The target is an ABM domain-containing protein from Exophiala.

Target sequence: MPIPVLVTVYPESDKVSRVEELVKWVTEEVRKNEPAVSDYRSYEGRGDEPEHTVFMIFFHIENEEELHKRKSLPHHQHIAKVTDEEQLMRRPLKYVVLNGLTQWSR

Starting nanobody, numbered sequentially along the chain: QVQLVESGGGLVQAGGSLRLSCAASGRPLSDYYMGWFRQAPGKERESVAAISWNGGITHYADSVKGRFTISRDNSKNTVYLQMNSLKPEDTAVYYCAALDSFGSFRANWYEYWGQGTQVTVSS

A model of the two together, with the target as the first chain:
Amino acid sequence: MPIPVLVTVYPESDKVSRVEELVKWVTEEVRKNEPAVSDYRSYEGRGDEPEHTVFMIFFHIENEEELHKRKSLPHHQHIAKVTDEEQLMRRPLKYVVLNGLTQWSR
Amino acid sequence: QVQLVESGGGLVQAGGSLRLSCAASGRPLSDYYMGWFRQAPGKERESVAAISWNGGITHYADSVKGRFTISRDNSKNTVYLQMNSLKPEDTAVYYCAALDSFGSFRANWYEYWGQGTQVTVSS
């Protein structure tokens, strides 16, 4: 059973546009290079203050082993390097492995 | 939960060398971006060195570049700090810390900390 995962990204208030660029770039890298990932969506969380901006990335992954292996992939290493060098984040990104609770649609 | 224990500190003369070790237990060190930090009496904790999950990215404070080398051996679940050409201003308690995320030189990002090991450099 694929595992649902939520990643929350916390850009510095003056780095939102730059982080948006990187989210878009990594989305394409994941599509091309991570066949274990599916149902990938990303969102900008808007607030009334720039310091409250987040990006939220939701996806499924085949299993926990694949989740661990992602860290070694070149595009994740690149993102890790750029975010540190350019001081892009106000706090560490947070990921949470989810359990399904409820679902409803029209 | 990862537990971290530093060792290898001590008293050394200026110009000497020490190698610090940080042994991890509870979880594989390969899950973590790792850092070495230090705090001298009356000063704020400062970043010394950091190393990515697989060792491909390293960072050093300007004050230690060329003298200190961070390394990791994930098969031994251990991170090292080789300290060469030591100076009295390197005297501090040295801490190993772990972060399950993208790395940073910011100490307040790190989630798991060792108890520290004292390094004293005499002139």

Every structure and outcome here comes from computer prediction, and none has been measured in the lab.

## Variant 1: positions 31 and 104

Replacing D with W at position 31 (CDR1) and S with G at position 104 (CDR3) raises predicted affinity. D31 hydrogen-bonds to target H68, whereas W31 lies against it, keeping the backbone hydrogen bond to target K71. Position 104 only grazes target D84 either way, and binder R106 loses its hydrogen bond to the target's M89 backbone. A large ring plausibly suits the histidine, though this pair cannot separate the replacements. Both carry forward into the parent, the best design so far.

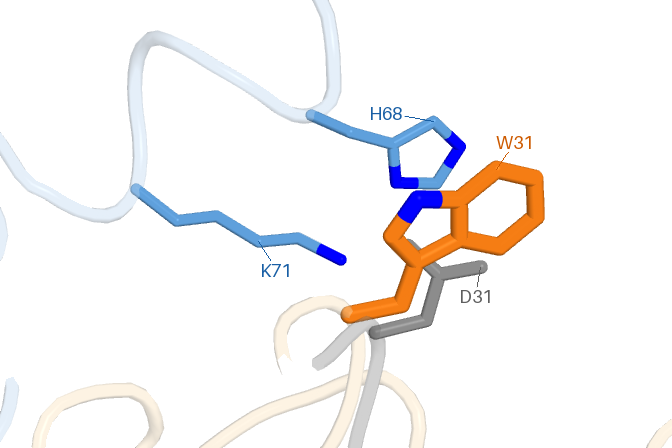
D to W at position 31 beside target H68 and K71, with the old side chain gray, the new one orange and target residues blue. Here and below, any dashes link polar atoms that lie close in one sampled model; only those that persist from model to model count as bonds in the text.

## Variant 2: positions 57 and 102

With I to R at position 57 (CDR2) and F to V at position 102 (CDR3), predicted affinity is lower. R57 gains a salt bridge to target D84 and stays against K81, but leaves A80. V102 still meets target A80, T83 and L93 but no longer reaches I79. Lost hydrophobic contact may outweigh the new charge pair. The parent stays.

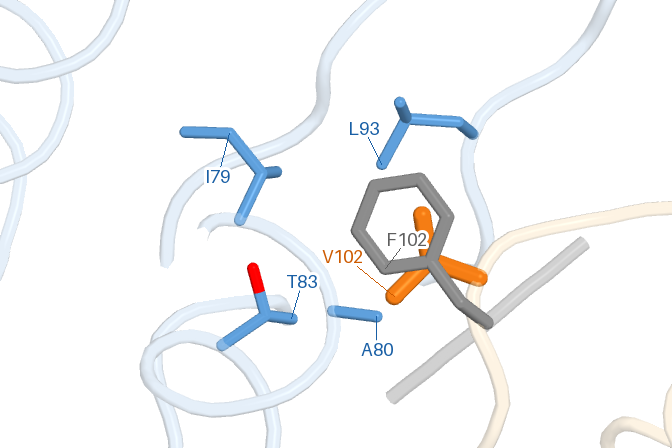
F to V at position 102, with target I79, A80, T83 and L93.

## Variant 3: positions 100 and 109

D to N at position 100 and W to Y at position 109, both in CDR3, lower predicted affinity. Neutral N100 has a hydrogen bond to target K71 in place of the salt bridge, and loses target Y95. Y109 keeps target R91 and P92 and hydrogen-bonds to the R90 backbone, but gives up M89. Either the missing charge or the smaller ring could be responsible, and neither is kept.

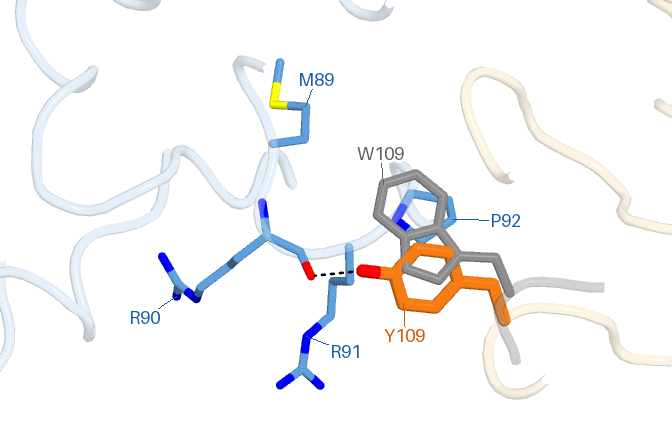
W to Y at position 109, with target M89, R90, R91 and P92.

## Variant 4: positions 52 and 103

This variant takes S to E at position 52 (CDR2) and G to H at position 103 (CDR3), and predicted affinity is far lower. The original residues only skim target Q77 and D84, respectively. The new complex cannot be modelled reliably, so crowding by the larger side chains is only a guess. Both are dropped.

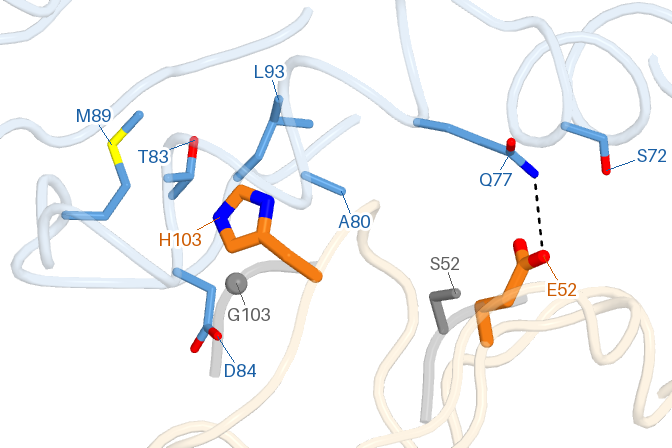
S to E at position 52 and G to H at position 103, with target residues including Q77, A80 and D84.

## Variant 5: position 54

Predicted affinity is higher with N to Y at position 54 (CDR2). N54 hardly reaches target Q77, while Y54 rests against K71 and S72 on the target's helical surface. The ring probably makes use of the long hydrocarbon stretch of the lysine. This becomes the parent.

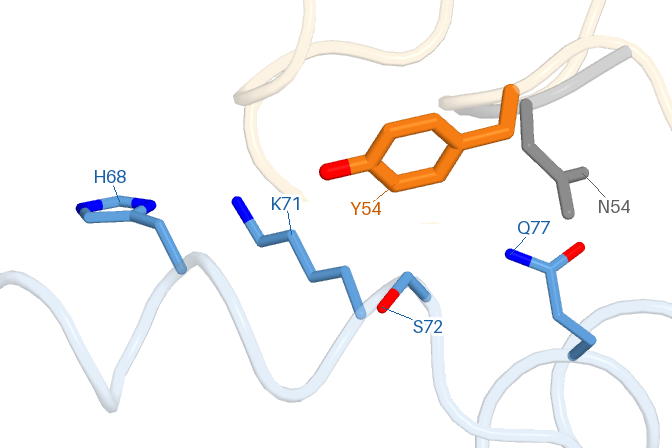
N to Y at position 54, with target H68, K71, S72 and Q77.

## Variant 6: position 54

Y to R at position 54 makes predicted affinity much lower. R54 touches and hydrogen-bonds to target S72 but abandons K71, and binder D100 loses its contacts with target Y95. A positive charge is likely a poor substitute for a ring beside a lysine. Y54 stays.

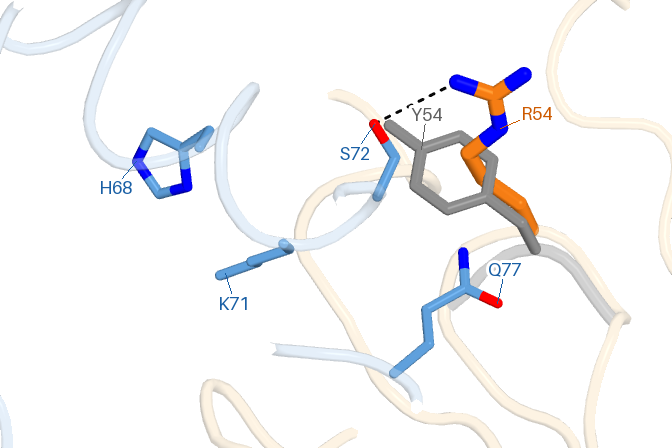
Y to R at position 54, with target H68, K71, S72 and Q77.

## Variant 7: positions 105 and 111

Two CDR3 replacements, F to Y at position 105 and E to W at position 111, give lower predicted affinity. Neither original residue has a consistent target contact, nor does W111. Y105 now meets target D84 and hydrogen-bonds to Q87, while binder H59 loses its hydrogen bond and packing with D84. The tyrosine may be displacing a useful partner. The parent is unchanged.

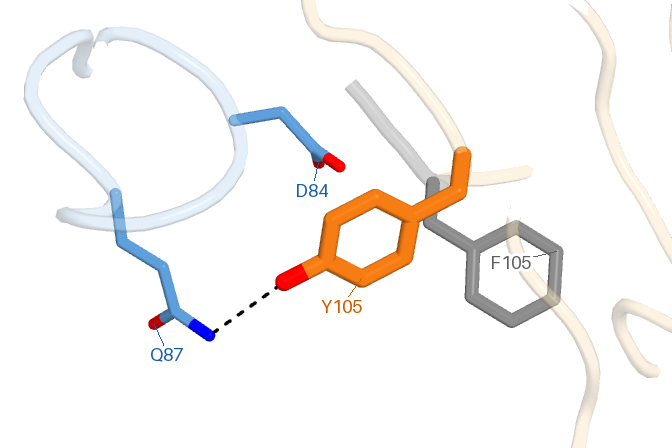
F to Y at position 105, with target D84 and Q87.

## Variant 8: position 53

Predicted affinity falls sharply with W to L at position 53 (CDR2). W53 spans target K71 and A80, but L53 reaches only K71. Binder Y54 also loses K71, and binder F102 shifts toward that lysine and away from target I79 and T83. The bulky tryptophan seems to support its neighbors as well as making its own contacts, and it is retained.

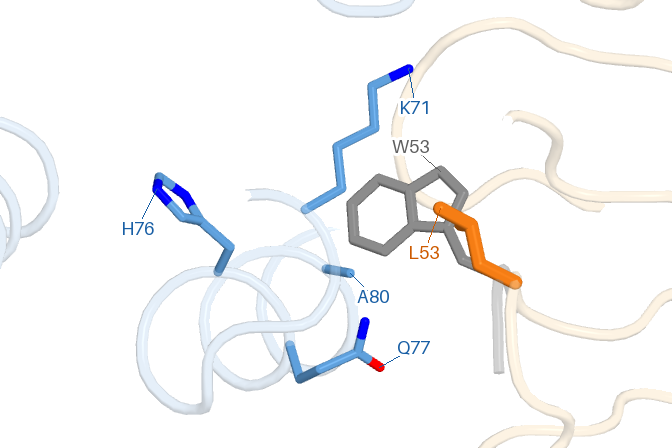
W to L at position 53, with target K71, H76, Q77 and A80.

## Variant 9: positions 100 and 101

With D to L at position 100 and S to I at position 101 (CDR3), predicted affinity is far lower. L100 has only a backbone hydrogen bond to target K71, without the salt bridge or the Y95 contacts. I101 lies against target L93 and Y95 but lacks the serine's hydrogen bond to the L93 backbone. This stretch may have little use for bulky aliphatic side chains. The pair is discarded.

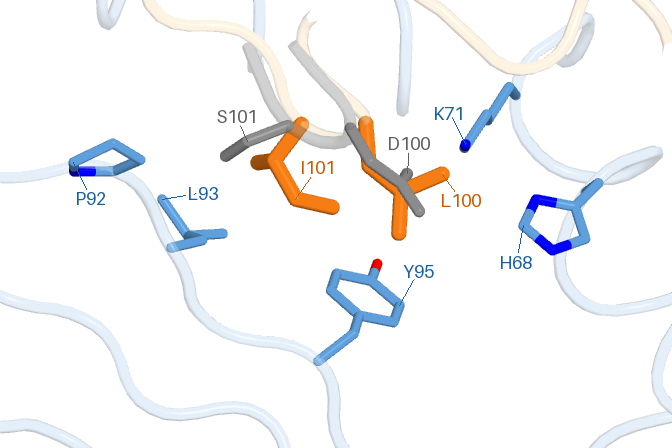
D to L at position 100 and S to I at position 101, with target residues including K71, L93 and Y95.

## Variant 10: positions 99 and 104

L to Q at position 99 (CDR3) and G to V at position 104 lower predicted affinity. Q99 loses the leucine's contact with target P92, while V104 touches target D84 and hydrogen-bonds to it through the backbone. Binder S101 gains target P92, and binder F102 and R106 gain M89, but D100 loses its hold on target K71 and Y95. The loop appears to settle less favorably, so the parent stands.

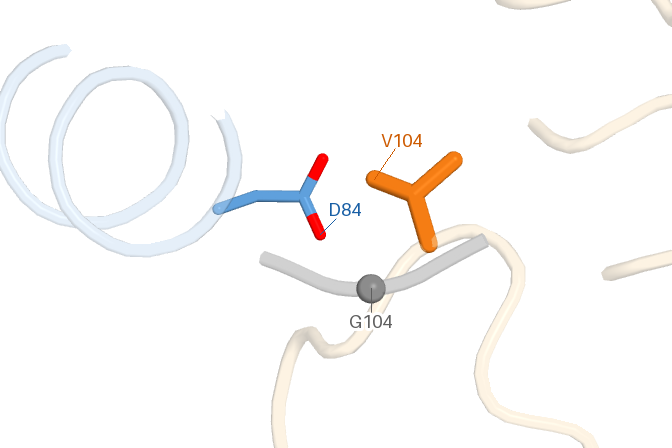
G to V at position 104 beside target D84, with the old binder laid onto the new pose.

## Variant 11: positions 33 and 57

Combining Y to V at position 33 (CDR1) with I to R at position 57 leaves predicted affinity lower. V33 loses the tyrosine's marginal contact with target A80. R57 also leaves A80, keeping K81 and forming salt bridges to target D84 and E85. Arginine here again accompanies a decline despite the charge pairing, though it is never tested alone. Neither replacement is kept.

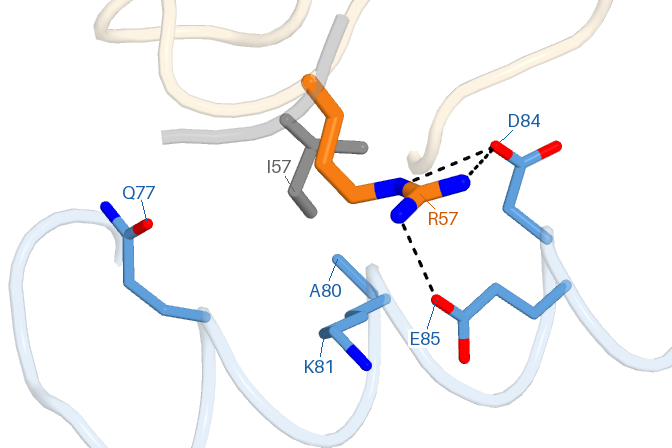
I to R at position 57, with target A80, K81, D84 and E85.

## Variant 12: position 52

Predicted affinity drops with S to N at position 52. S52 has no regular target contact in this parent, and N52 adds a hydrogen bond to target Q77, so the contacts do not explain the decline. A preference for a small side chain would fit both this and variant 4. S52 remains.

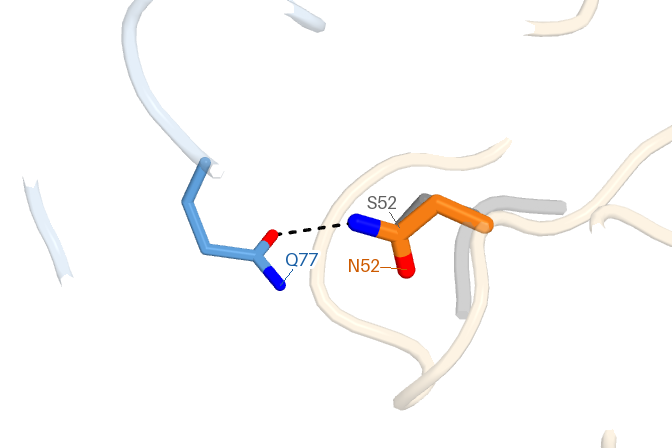
S to N at position 52, with target Q77.

## Variant 13: positions 100 and 109

D to E at position 100 together with W to L at position 109 gives much lower predicted affinity. In the parent, D100 engages target K71 and Y95, and W109 covers target M89, R91 and P92. The variant's binding geometry is too uncertain to read. Glutamate keeps the charge but is longer, and leucine has less surface than tryptophan, so either could be at fault. The parent stays.

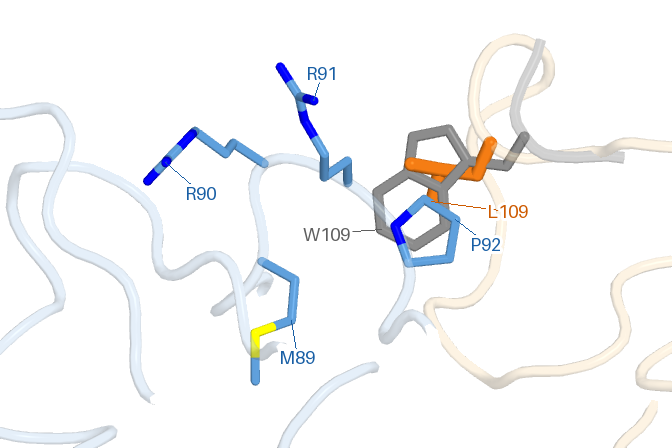
W to L at position 109, with target M89, R90, R91 and P92.

## Variant 14: positions 33 and 54

Predicted affinity is far lower after Y to I at position 33 and Y to S at position 54. I33 makes no lasting target contact, and S54 trades target K71 and S72 for a hydrogen bond to Q77. Binder I57 and F102 both lose target A80, and F102 also loses I79. New contacts from binder F105 to target D84 and from R106 to the M89 backbone apparently cannot compensate. Both tyrosines stay.

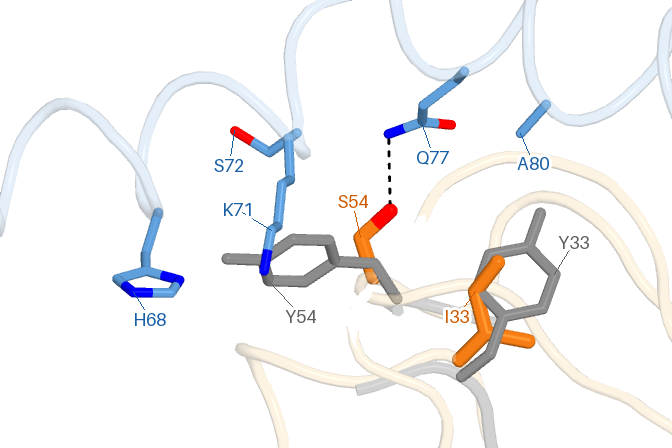
Y to I at position 33 and Y to S at position 54, with target residues including K71, S72, Q77 and A80.

## Variant 15: position 31

W to Q at position 31 brings a large fall in predicted affinity. Q31 still touches target H68 and keeps the backbone hydrogen bond to K71, so the contact pattern does not account for it. The broad tryptophan ring probably covers the histidine better than a flexible polar chain can, which also fits variant 1. W31 is retained.

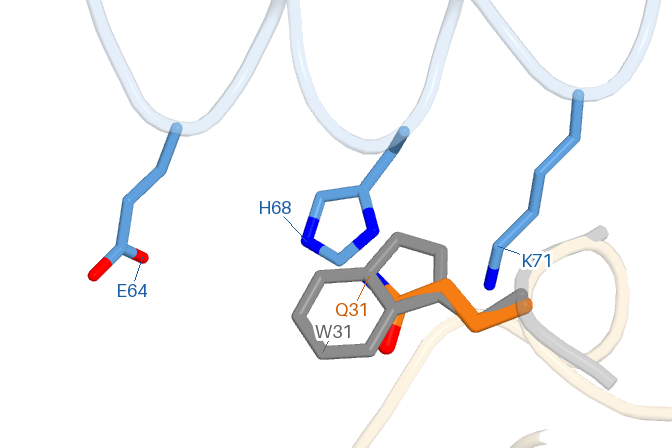
W to Q at position 31, with target E64, H68 and K71.

## Variant 16: position 104

With G to N at position 104, predicted affinity is lower. Both residues only brush target D84, but binder D100 loses its contacts with target Y95, as it does in variant 10. Glycine may permit a loop shape that serine, valine and asparagine favor less. G104 stays.

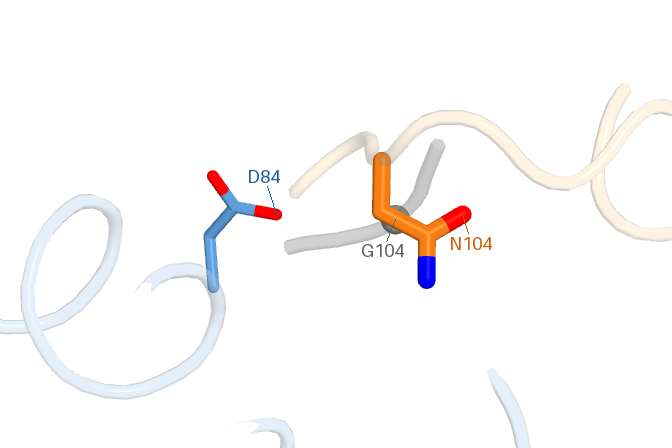
G to N at position 104, with target D84.

## Variant 17: positions 33 and 101

Y to F at position 33 and S to G at position 101 raise predicted affinity. F33 remains at the fringe of target A80. G101 gives up the serine's hydrogen bond to the target's L93 backbone and only skims P92, L93 and K94. Binder F102 now bonds backbone to backbone with L93 and touches target Y95, while binder F105 reaches target D84.

The variant loses the contacts of binder W53 with target A80 and L99 with P92, along with D100's salt bridge to K71. Glycine may let CDR3 fit the target loop more closely, though F33 could also contribute. This is the new parent.

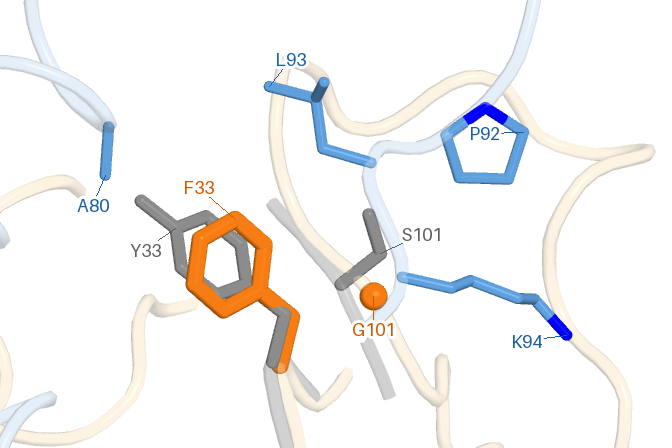
Y to F at position 33 and S to G at position 101, with target A80, P92, L93 and K94.

## Variant 18: position 53

Predicted affinity is much lower with W to Y at position 53. Either ring meets target K71. The L99 contact with target P92 and the D100 salt bridge return, and binder F102 reaches target I79, but F102 loses target Y95 and F105 loses target D84. As with leucine, a smaller side chain seems to unsettle CDR3. The parent stays.

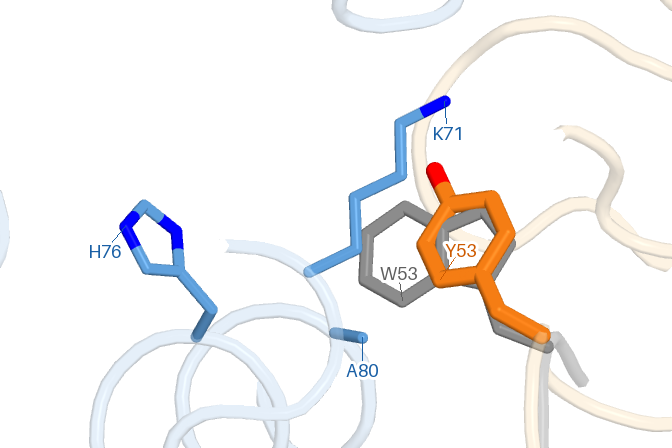
W to Y at position 53, with target K71, H76 and A80.

## What the predictions favor

The best design is variant 17, with far higher predicted affinity than the start and a confidently modelled interface. It carries W31, F33, Y54, G101 and G104.

Final sequence: QVQLVESGGGLVQAGGSLRLSCAASGRPLSWYFMGWFRQAPGKERESVAAISWYGGITHYADSVKGRFTISRDNSKNTVYLQMNSLKPEDTAVYYCAALDGFGGFRANWYEYWGQGTQVTVSS

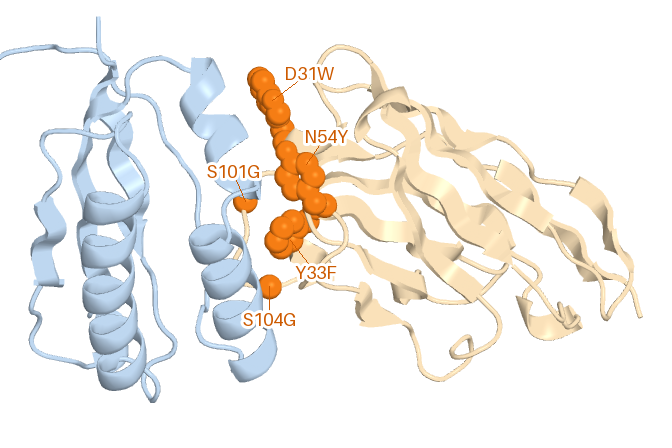
The whole final complex, with the target pale blue, the binder pale orange and side chains that differ from the start as orange spheres.

Around target H68, K71 and S72, the predictions favor large aromatics: binder W31, W53 and Y54, each supported by single replacements. Hydrophobic I57 sits against target A80 and K81, F102 against A80, L93 and Y95, and W109 along the loop from M89 to P92. These look worth keeping, though they are only tested in pairs.

The final model's polar contacts include binder H59 with target D84, R106 with target E12 and the M89 backbone, E111 with target K94, and the backbone bond from F102 to target L93. Small residues are favored at binder position 52, and glycine at 104 and probably 101. Glycine 103 and D100 are safest left alone, although the latter's salt bridge appears dispensable.

The predictions argue against shrinking the interface aromatics, enlarging the small loop residues, or trading nonpolar contact for an extra hydrogen bond or salt bridge.